The target is an RNA 2-O ribose methyltransferase substrate binding domain-containing protein from Chloroflexota, possibly a single domain of it. The binder is a 121-residue nanobody, numbered sequentially rather than by an antibody scheme.

Target sequence: MITSDNNPKIQLVRSLINQSKARKHSSLFVVEGLRLVEEAVTSEWNIQCIFYSSNLSERGIKLIEHCKQKNIQVEEITLPLLEKLTETKTPQGILGVIHLRELKIPEFLDFVLICDAIRDPGNLGTMIRTAAAAGVQAVLLAPGTTDAFAPKVIRSGMGAHFNIPILQMGWNEIIQICHSRTFPLKIIGTMANAEENCWQINLRQPSAIIVGGEADGMSKDAIQITDKFVSIPMPGKSESLNAAIAASILLFEAVRQRSK

Starting nanobody: EVQLVESGGGLVQPGGSLRLSCAASGRTSSIVATGWFRQAPGKGRELVASIYMEKNIDYYPDSVEGRFTISRDNAKRMVYLQMNSLRAEDTAVYYCAAVGPDSPNGEFDYWGQGTQVTVSS

Modelled complex:
């Protein structure tokens, strides 16, 4: 049982939780809570270690026993240490350290989400979750977007990170991925005053949908590479939507058009 | 293992319409996507429409969008190209092509012999 803040394993977990550079350097990230650890264990992703404390539920203890049978490393730590590591007010008593894995972009790419300067971790996690549910084949993180493997983004993603390629890249790489394919993707951006609304545009075609940031909408670079602009009709009195909600509407309109 | 045969080409006046057909035979269940290419004299082949055989995804370049429509009838093993509002620059040999599941980089591996479309001004 680990009892000291100075233990190298605890220092590693703390650095992975707090620092994007630590995650990139080690190619590791942290998931918190029983549901996400269960998702990791049942996936093809490699687990470096699972940490648990005395407050772990009966279901959690069964998971730890299962992990031991599969020769997954597990470490008991004190509840105070686990509480210091997590931002969660009532932690469930379990953390997982997972190896980053490069999920491949499919050969036949027709459905992509581009996150343009999305800074809020909750919005990004929700966008990734929604993209996975909609059958998006890759999420591209354009400049200004927060680290998708930060703990709050992963919590908001609810396990979607394990199932969908998520790639950080610059605008030149985004153009190349979209346009150099056998079936080029139409890059579709959002603007409040666009002539076409999202019900009118053809989303049955291979499409990459840009959703812009909370403060400024689409960046200059995003606007420059956009092939077509659409609006989301808002007949009520509000002038804008939350970025994750805008993404959800656009992605599921594409799902609706593709369903028949 | 897959054979593609085009038909329906011919001579048409500007503003007219023409419908091309592509009959597939052999192991057609292995086809992921079917496309129509055209090649004008001295130019490379240009994709003008494509459709996935098991998804409702189609593609058109800007030069033909709104004028050309691709469709499929999987029961008859047919893919069609409806060409409307034809222009002189649409004059070319039109090829049906197909992508198999093992195609490197999603390339078109199977090709028909082509059918001539001539739009006279």
């Amino acid at each position: 049982m680990i009892t000291s803040d100075n233990n190298p394993k605890i220092q590693l977990v703390r650095s992975l939780i707090n620092q994007s550079k630590a995650r990139k350097h080690s190619s590791l990230f942290v998931v918190e809570g029983l549901r996400l650890v269960e998702e990791a264990v049942t996936s093809e992703w490699n687990i470096q270690c699972i940490f648990y404390s005395s407050n772990l539920s009966e279901r959690g203890i069964k998971l730890i026993e299962h992990c031991k049978q599969k020769n997954i490393q597990v470490e008991e730590i004190t509840l105070p240490l686990l509480e210091k590591l997590t931002e969660t007010k009532t932690p469930q008593g379990i953390l997982g350290v997972i190896h980053l894995r490069e999920l491949k972009i499919p050969e036949f790419l027709d459905f992509v989400l581009i996150c343009d300067a999305i800074r809020d971790p909750g919005n990004l996690g929700t966008m990734i979750r929604t993209a996975a549910a909609a059958g998006v084949q890759a999420v591209l993180l354009a400049p200004g977007t927060t680290d998708a493997f930060a703990p709050k983004v992963i919590r908001s993603g609810m396990g979607a990170h394990f199932n969908i390629p998520i790639l950080q890249m610059g605008w030149n790489e985004i153009i190349q991925i979209c346009h150099s394919r056998t079936f080029p993707l139409k890059i579709i951006g959002t603007m409040a005053n666009a002539e076409e609304n999202c019900w009118q545009i053809n989303l049955r075609q291979p499409s990459a949908i840009i959703v812009g940031g909370e403060a400024d909408g689409m960046s200059k670079d995003a606007i420059q590479i956009t092939d077509k602009f659409v609006s989301i009709p808002m007949p009520g009195k509000s002038e804008s939507l939350n970025a994750a909600i805008a993404a959800s509407i656009l992605l599921f309109e594409a799902v609706r058009q593709r369903s028949k | 293992e897959v054979q593609l045969v085009e038909s329906g080409g011919g001579l048409v006046q500007p503003g007219g319409s023409l419908r091309l057909s592509c009959a597939a035979s052999g192991r057609t269940s292995s086809i992921v996507a079917t496309g129509w290419f055209r090649q004008a004299p001295g130019k490379g082949r240009e994709l003008v429409a494509s459709i996935y055989m098991e998804k409702n995804i189609d593609y058109y370049p800007d030069s033909v969008e709104g004028r050309f429509t691709i469709s499929r009838d999987n029961a008859k093993r047919m893919v069609y190209l409806q060409m409307n509002s034809l222009r002189a620059e649409d004059t070319a040999v039109y090829y049906c092509a197909a992508v198999g599941p093992d195609s490197p980089n999603g390339e078109f591996d199977y090709w028909g012999q082509g059918t001539q479309v001539t739009v006279s001004s």

The nanobody sits mostly on target loops. Its CDR1 and CDR3 join part of CDR2 against the target's Phe108 and Phe183, while the rest of CDR2 reaches the target's Asp110, Arg204, Pro206 and Arg258. Both chains start with a Glu107 and a Phe108, so keep an eye on which is meant.

All structures and changes in binding described here come from computation, and none was checked by measurement. Each design mutates the template, meaning the best design so far, and is compared with it.

## Design 1: D58T

Asp58 in CDR2 holds the target's Arg204 through a salt bridge and a hydrogen bond between backbones. What happens with a neutral threonine?

Prediction: The modelled interaction gets much weaker, and the nanobody can no longer be placed reliably. Threonine cannot form the salt bridge, which suggests that this charge pair anchors the complex.

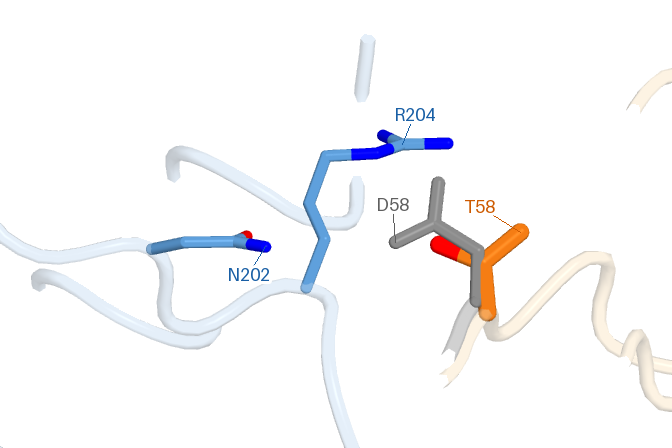
D58T beside the target's Asn202 and Arg204, with the old side chain gray, the new one orange and target residues blue. In every panel, a dashed line is a polar contact in that particular model; only those that persist from model to model count as bonds in the text.

## Design 2: Y52W/D58T/N105H

Tyr52 in CDR2 lies against both target phenylalanines, and Asn105 in CDR3 makes backbone hydrogen bonds with the target's Glu107 and Thr182. How does changing them along with Asp58 play out?

Prediction: Predicted affinity decreases sharply, again without a trustworthy pose. D58T did that alone, so we learn little about the other mutations.

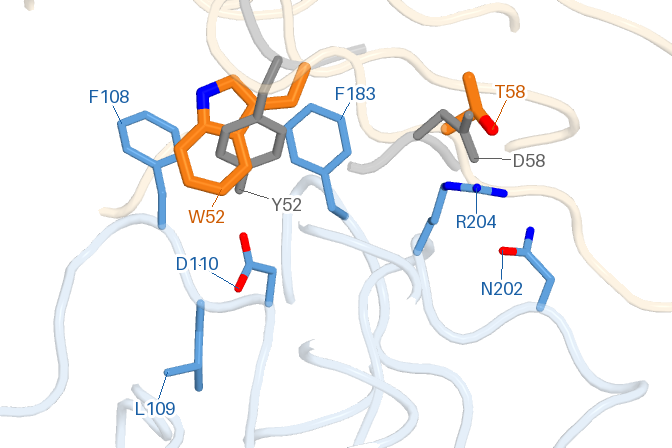
Y52W and D58T with the target's Phe108, Asp110, Phe183 and Arg204.

## Design 3: I57V/G106A/E107K

Ile57 in CDR2 touches the target's Asp110, Arg204, Pro206 and Arg258. In CDR3, Gly106 hydrogen-bonds through the backbone to the target's Glu107 and Thr182, and the binder's Glu107 only grazes Thr182. What do a shorter side chain, an added methyl and a charge reversal do together?

Prediction: This is a better predicted binder, and it becomes the template. Val57 keeps its contacts except Arg204. Ala106 gives up the bond to the target's Glu107 but meets the target's Phe108, while Lys107 stays peripheral. The new nonpolar contact may help, though no mutation can be credited individually.

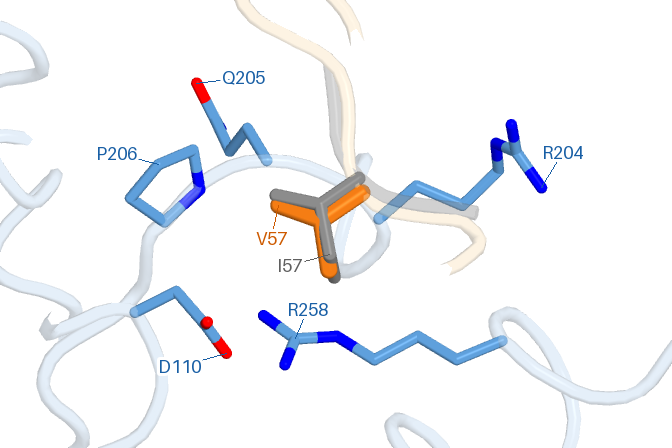
I57V among the target's Asp110, Arg204, Pro206 and Arg258.

## Design 4: Y52K

The binder's Tyr52 rests on the target's Phe108 and Phe183. How does lysine compare with the aromatic ring?

Prediction: The swap is predicted to stabilize the complex and is carried forward. Lys52 still touches the target's Phe108 and forms a salt bridge with Asp110, displacing the binder's Lys55 as its partner. Lysine probably suits this spot because its hydrocarbon stem can lie along a ring while its tip reaches an acid.

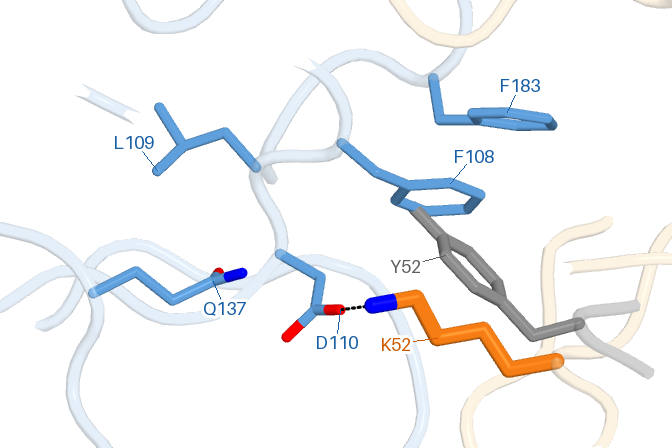
Y52K near the target's Phe108, Asp110 and Phe183.

## Design 5: V57I/N105G/F108Y

Val57 contacts the target's Asp110 and Arg258. Asn105 leans on the target's Arg181 alongside its backbone bonds, and the binder's Phe108, in CDR3, meets Phe183. What follows from changing all three?

Prediction: The combination is predicted to be very harmful. Ile57 regains Arg204 and Pro206, and Tyr108 touches Thr182 and Phe183, but Gly105 retains only the Thr182 bond. The binder's Leu47 and Tyr59 also leave Phe183. These mixed changes do not clearly explain so large a drop.

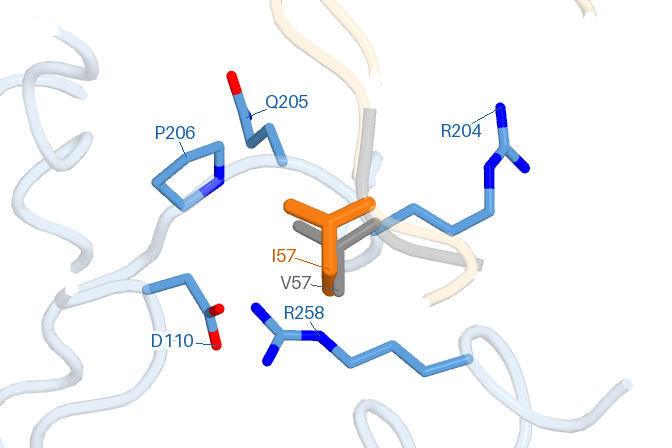
V57I with the target's Asp110, Arg204, Pro206 and Arg258.

## Design 6: N105H

The binder's Asn105 bonds to the target's Glu107 and Thr182 and rests against Arg181. What does histidine do here on its own?

Prediction: The modelled interaction gets weaker. The backbone bonds survive, but the Arg181 contact disappears, perhaps because the ring fits less well than an amide. The binder's Lys55 also sits near the like-charged target Arg258.

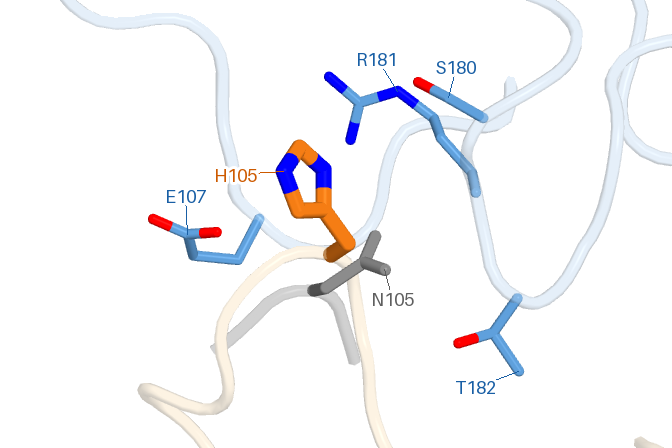
N105H beside the target's Glu107, Arg181 and Thr182.

## Design 7: N105G

Glycine removes the Asn105 side chain, which touches the target's Arg181. How does the backbone fare alone?

Prediction: This is a poorer predicted binder. As with histidine, the backbone bonds remain and the Arg181 contact goes, suggesting that the asparagine side chain itself contributes. Glycine may also loosen the loop.

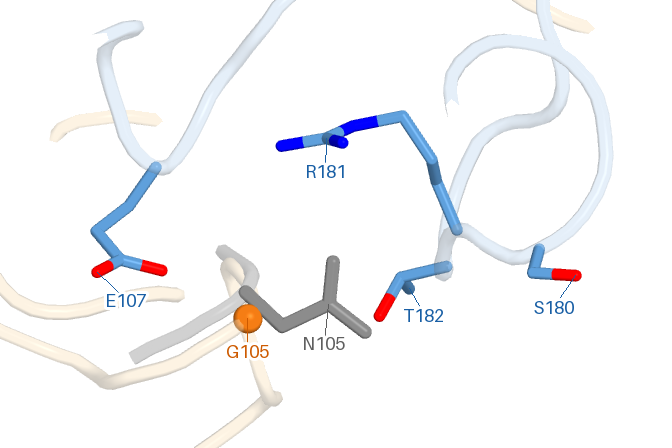
N105G beside the target's Glu107, Arg181 and Thr182.

## Design 8: D58F/A106L/F108L

Asp58 pairs with the target's Arg204, Ala106 touches both target phenylalanines, and the binder's Phe108 touches Phe183. What if all three become different hydrophobic residues?

Prediction: Predicted affinity decreases steeply, and the model finds no convincing placement. Losing the acid at position 58 could be enough, as with D58T, though the leucines may contribute.

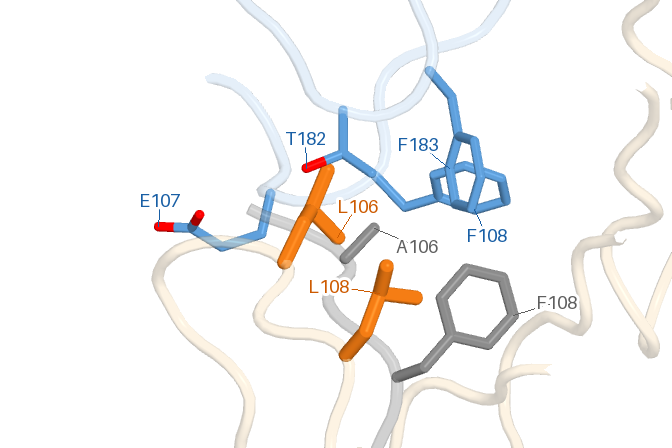
A106L and F108L with the target's Glu107, Phe108, Thr182 and Phe183.

## Design 9: V57T

The binder's Val57 sits against the target's Asp110 and Arg258. Threonine has nearly the same shape, with a hydroxyl replacing a methyl. Does the difference matter?

Prediction: The mutation is predicted to destabilize the complex strongly. Thr57 keeps only Asp110, although the binder's Asn56 gains a backbone bond with Arg204. Despite its charged neighbors, this site seems to favor a nonpolar group, perhaps because a sheltered hydroxyl gives up water without finding a partner.

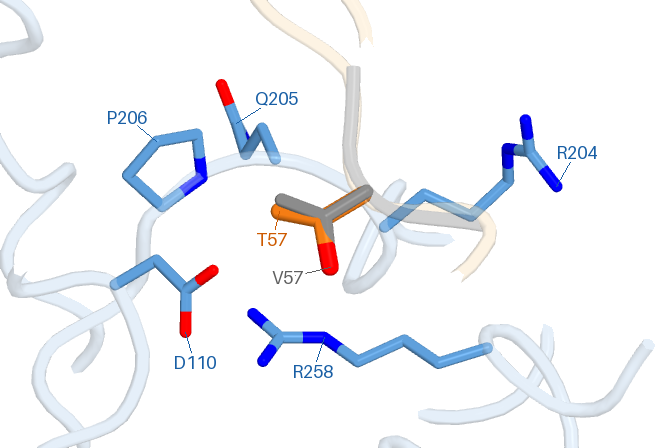
V57T among the target's Asp110, Arg204, Pro206 and Arg258.

## Design 10: Y59D

Tyr59 in CDR2 spans the target's Phe183, Pro184 and Pro206. How does a short acid perform there?

Prediction: The change is predicted to be harmful. Asp59 touches Gln205 and Pro206 but misses Phe183 and Pro184. A broad aromatic face is probably the better match for these nonpolar rings.

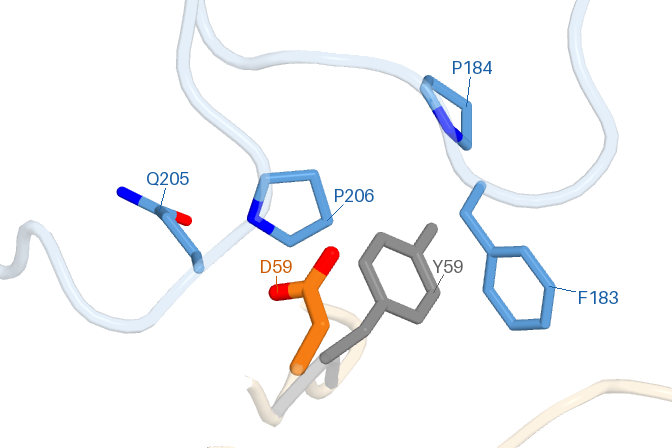
Y59D near the target's Phe183, Pro184, Gln205 and Pro206.

## Design 11: S50A

Ser50 in CDR2 lies against the target's Phe183. What is the effect of removing its hydroxyl?

Prediction: Predicted affinity increases, making this the new template. Ala50 keeps the Phe183 contact, while the binder's Val32 loses touch with the target's Phe108. The contacts don't explain the gain, but a methyl is plausibly easier to bury against a ring than a hydroxyl.

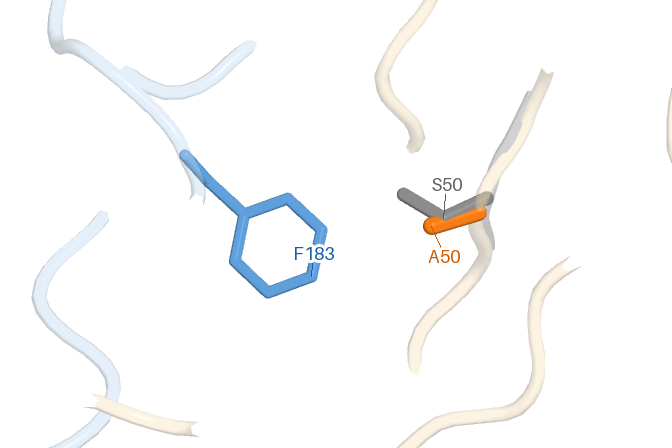
S50A against the target's Phe183.

## Design 12: A106L

The binder's Ala106 touches the target's Phe108 and Phe183. How does leucine do as the only mutation?

Prediction: The result is a much poorer predicted binder. Leu106 keeps both rings and adds the target's Glu107, while the binder's Asn56 switches its hydrogen bond from Ser259 to Arg258. Crowding may be the cause, though the contacts alone do not show it.

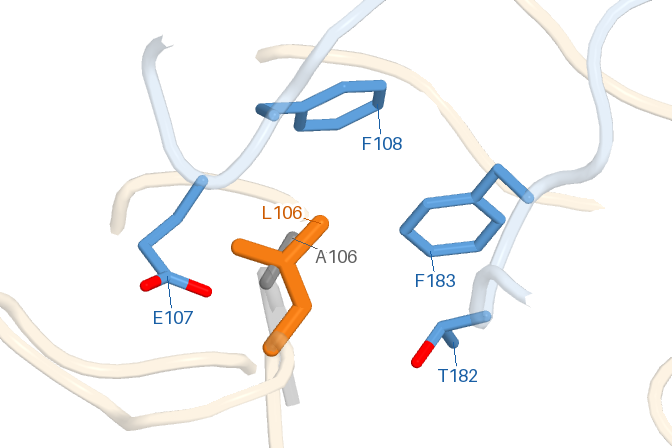
A106L with the target's Glu107, Phe108, Thr182 and Phe183.

## Design 13: A33L/K52Y/N56H

Ala33 in CDR1 and Lys52 both touch the target's Phe108, and Lys52 pairs with Asp110. Asn56 in CDR2 contacts the target's Arg258 and bonds to the Ser259 backbone. What do bulkier residues bring?

Prediction: The modelled interaction gets weaker. Leu33 and Tyr52 each reach both phenylalanines, but the Lys52 salt bridge becomes a hydrogen bond, and His56 trades the Ser259 bond for contact with Lys260. The binder's Ala106 and Phe108 lose Phe183, so the added bulk may displace CDR3. Undoing Y52K probably costs something too.

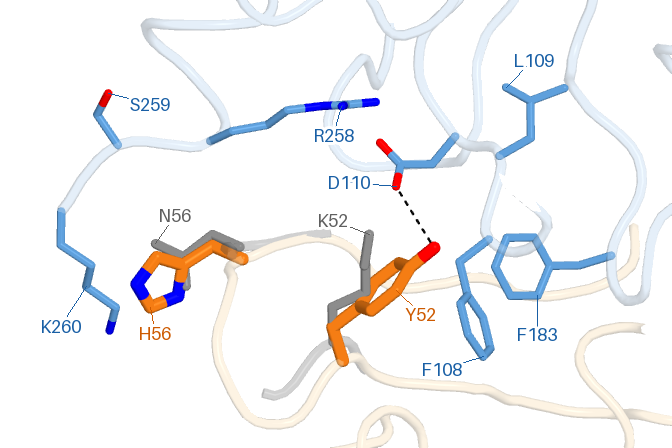
K52Y and N56H near the target's Phe108, Asp110, Arg258, Ser259 and Lys260.

## Design 14: V57I/D58E/F108D

Val57 touches the target's Asp110, Pro206 and Arg258, Asp58 holds Arg204, and the binder's Phe108 meets Thr182 and Phe183. What happens when the first two grow and the third turns acidic?

Prediction: The set is predicted to destabilize the complex. Glu58 preserves the salt bridge, but the nanobody shifts, Ile57 only brushes Arg258, and Asp108 makes no lasting contact. The retained charge pair may explain why a pose survives, though the loss cannot be pinned on one mutation.

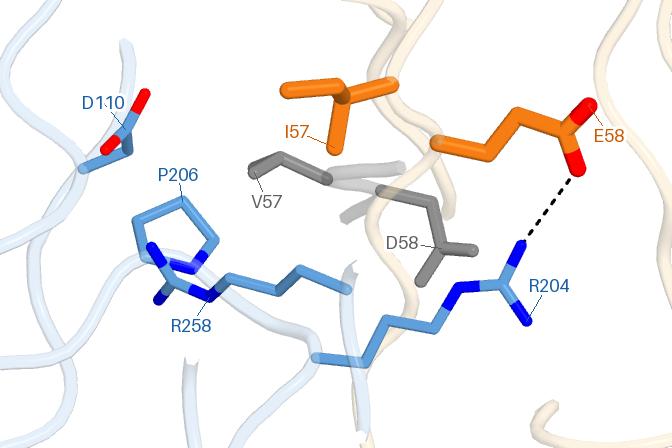
D58E and V57I with the target's Asp110, Arg204, Pro206 and Arg258.

## Design 15: D58R/Y59W/A106R

Asp58 pairs with the target's Arg204, Tyr59 covers Phe183, Pro184 and Pro206, and Ala106 meets both target phenylalanines. How do two arginines and a tryptophan fit?

Prediction: Predicted affinity decreases greatly. Arg58 keeps the backbone bond but faces Arg204 with a like charge, and Trp59 loses Pro184. Arg106 bonds to the backbone of the target's Glu107, yet leaves Phe183 and approaches the positive Arg181. Repulsion is a likely contributor.

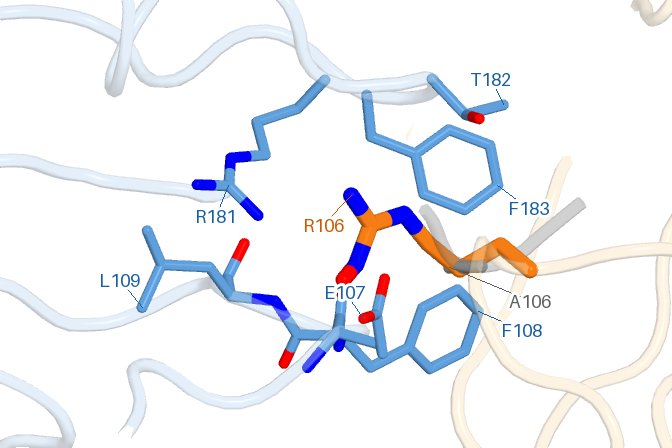
A106R near the target's Glu107, Phe108, Arg181 and Phe183.

## What this target wants

The best design is Design 11, which carries S50A/Y52K/I57V/G106A/E107K. It is a far better predicted binder than the start, with a confidently modelled interface.

Final nanobody: EVQLVESGGGLVQPGGSLRLSCAASGRTSSIVATGWFRQAPGKGRELVAAIKMEKNVDYYPDSVEGRFTISRDNAKRMVYLQMNSLRAEDTAVYYCAAVGPDSPNAKFDYWGQGTQVTVSS

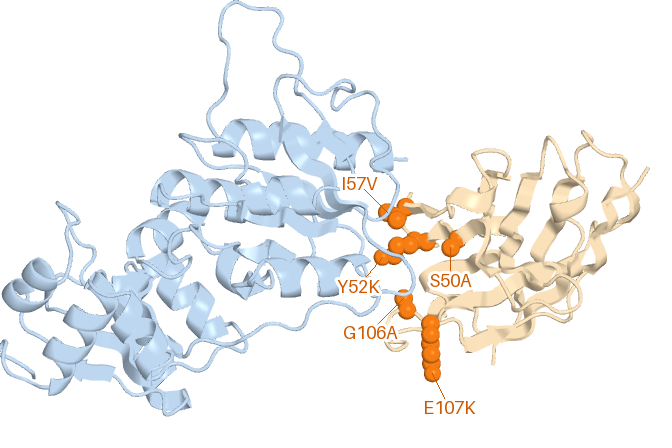
The final complex, with the target pale blue, the binder pale orange and side chains that differ from the start as orange spheres.

The predictions favor a nonpolar cover for the target's Phe108 and Phe183: small alanines at binder positions 50 and 106, with aromatic Tyr59 and Phe108 alongside, although the binder's Phe108 was never changed alone. Around that cover, they favor Asp58 paired with the target's Arg204, Lys52 paired with Asp110, a nonpolar Val57 by Pro206 and Arg258, and Asn105 against Arg181.

They disfavor removing or reversing the charge at position 58, placing a hydroxyl at 50 or 57, putting a short acid at 59, swapping Asn105 for glycine or histidine, and adding bulk at 106. In these models, matching each site's size and polarity matters more than touching additional residues.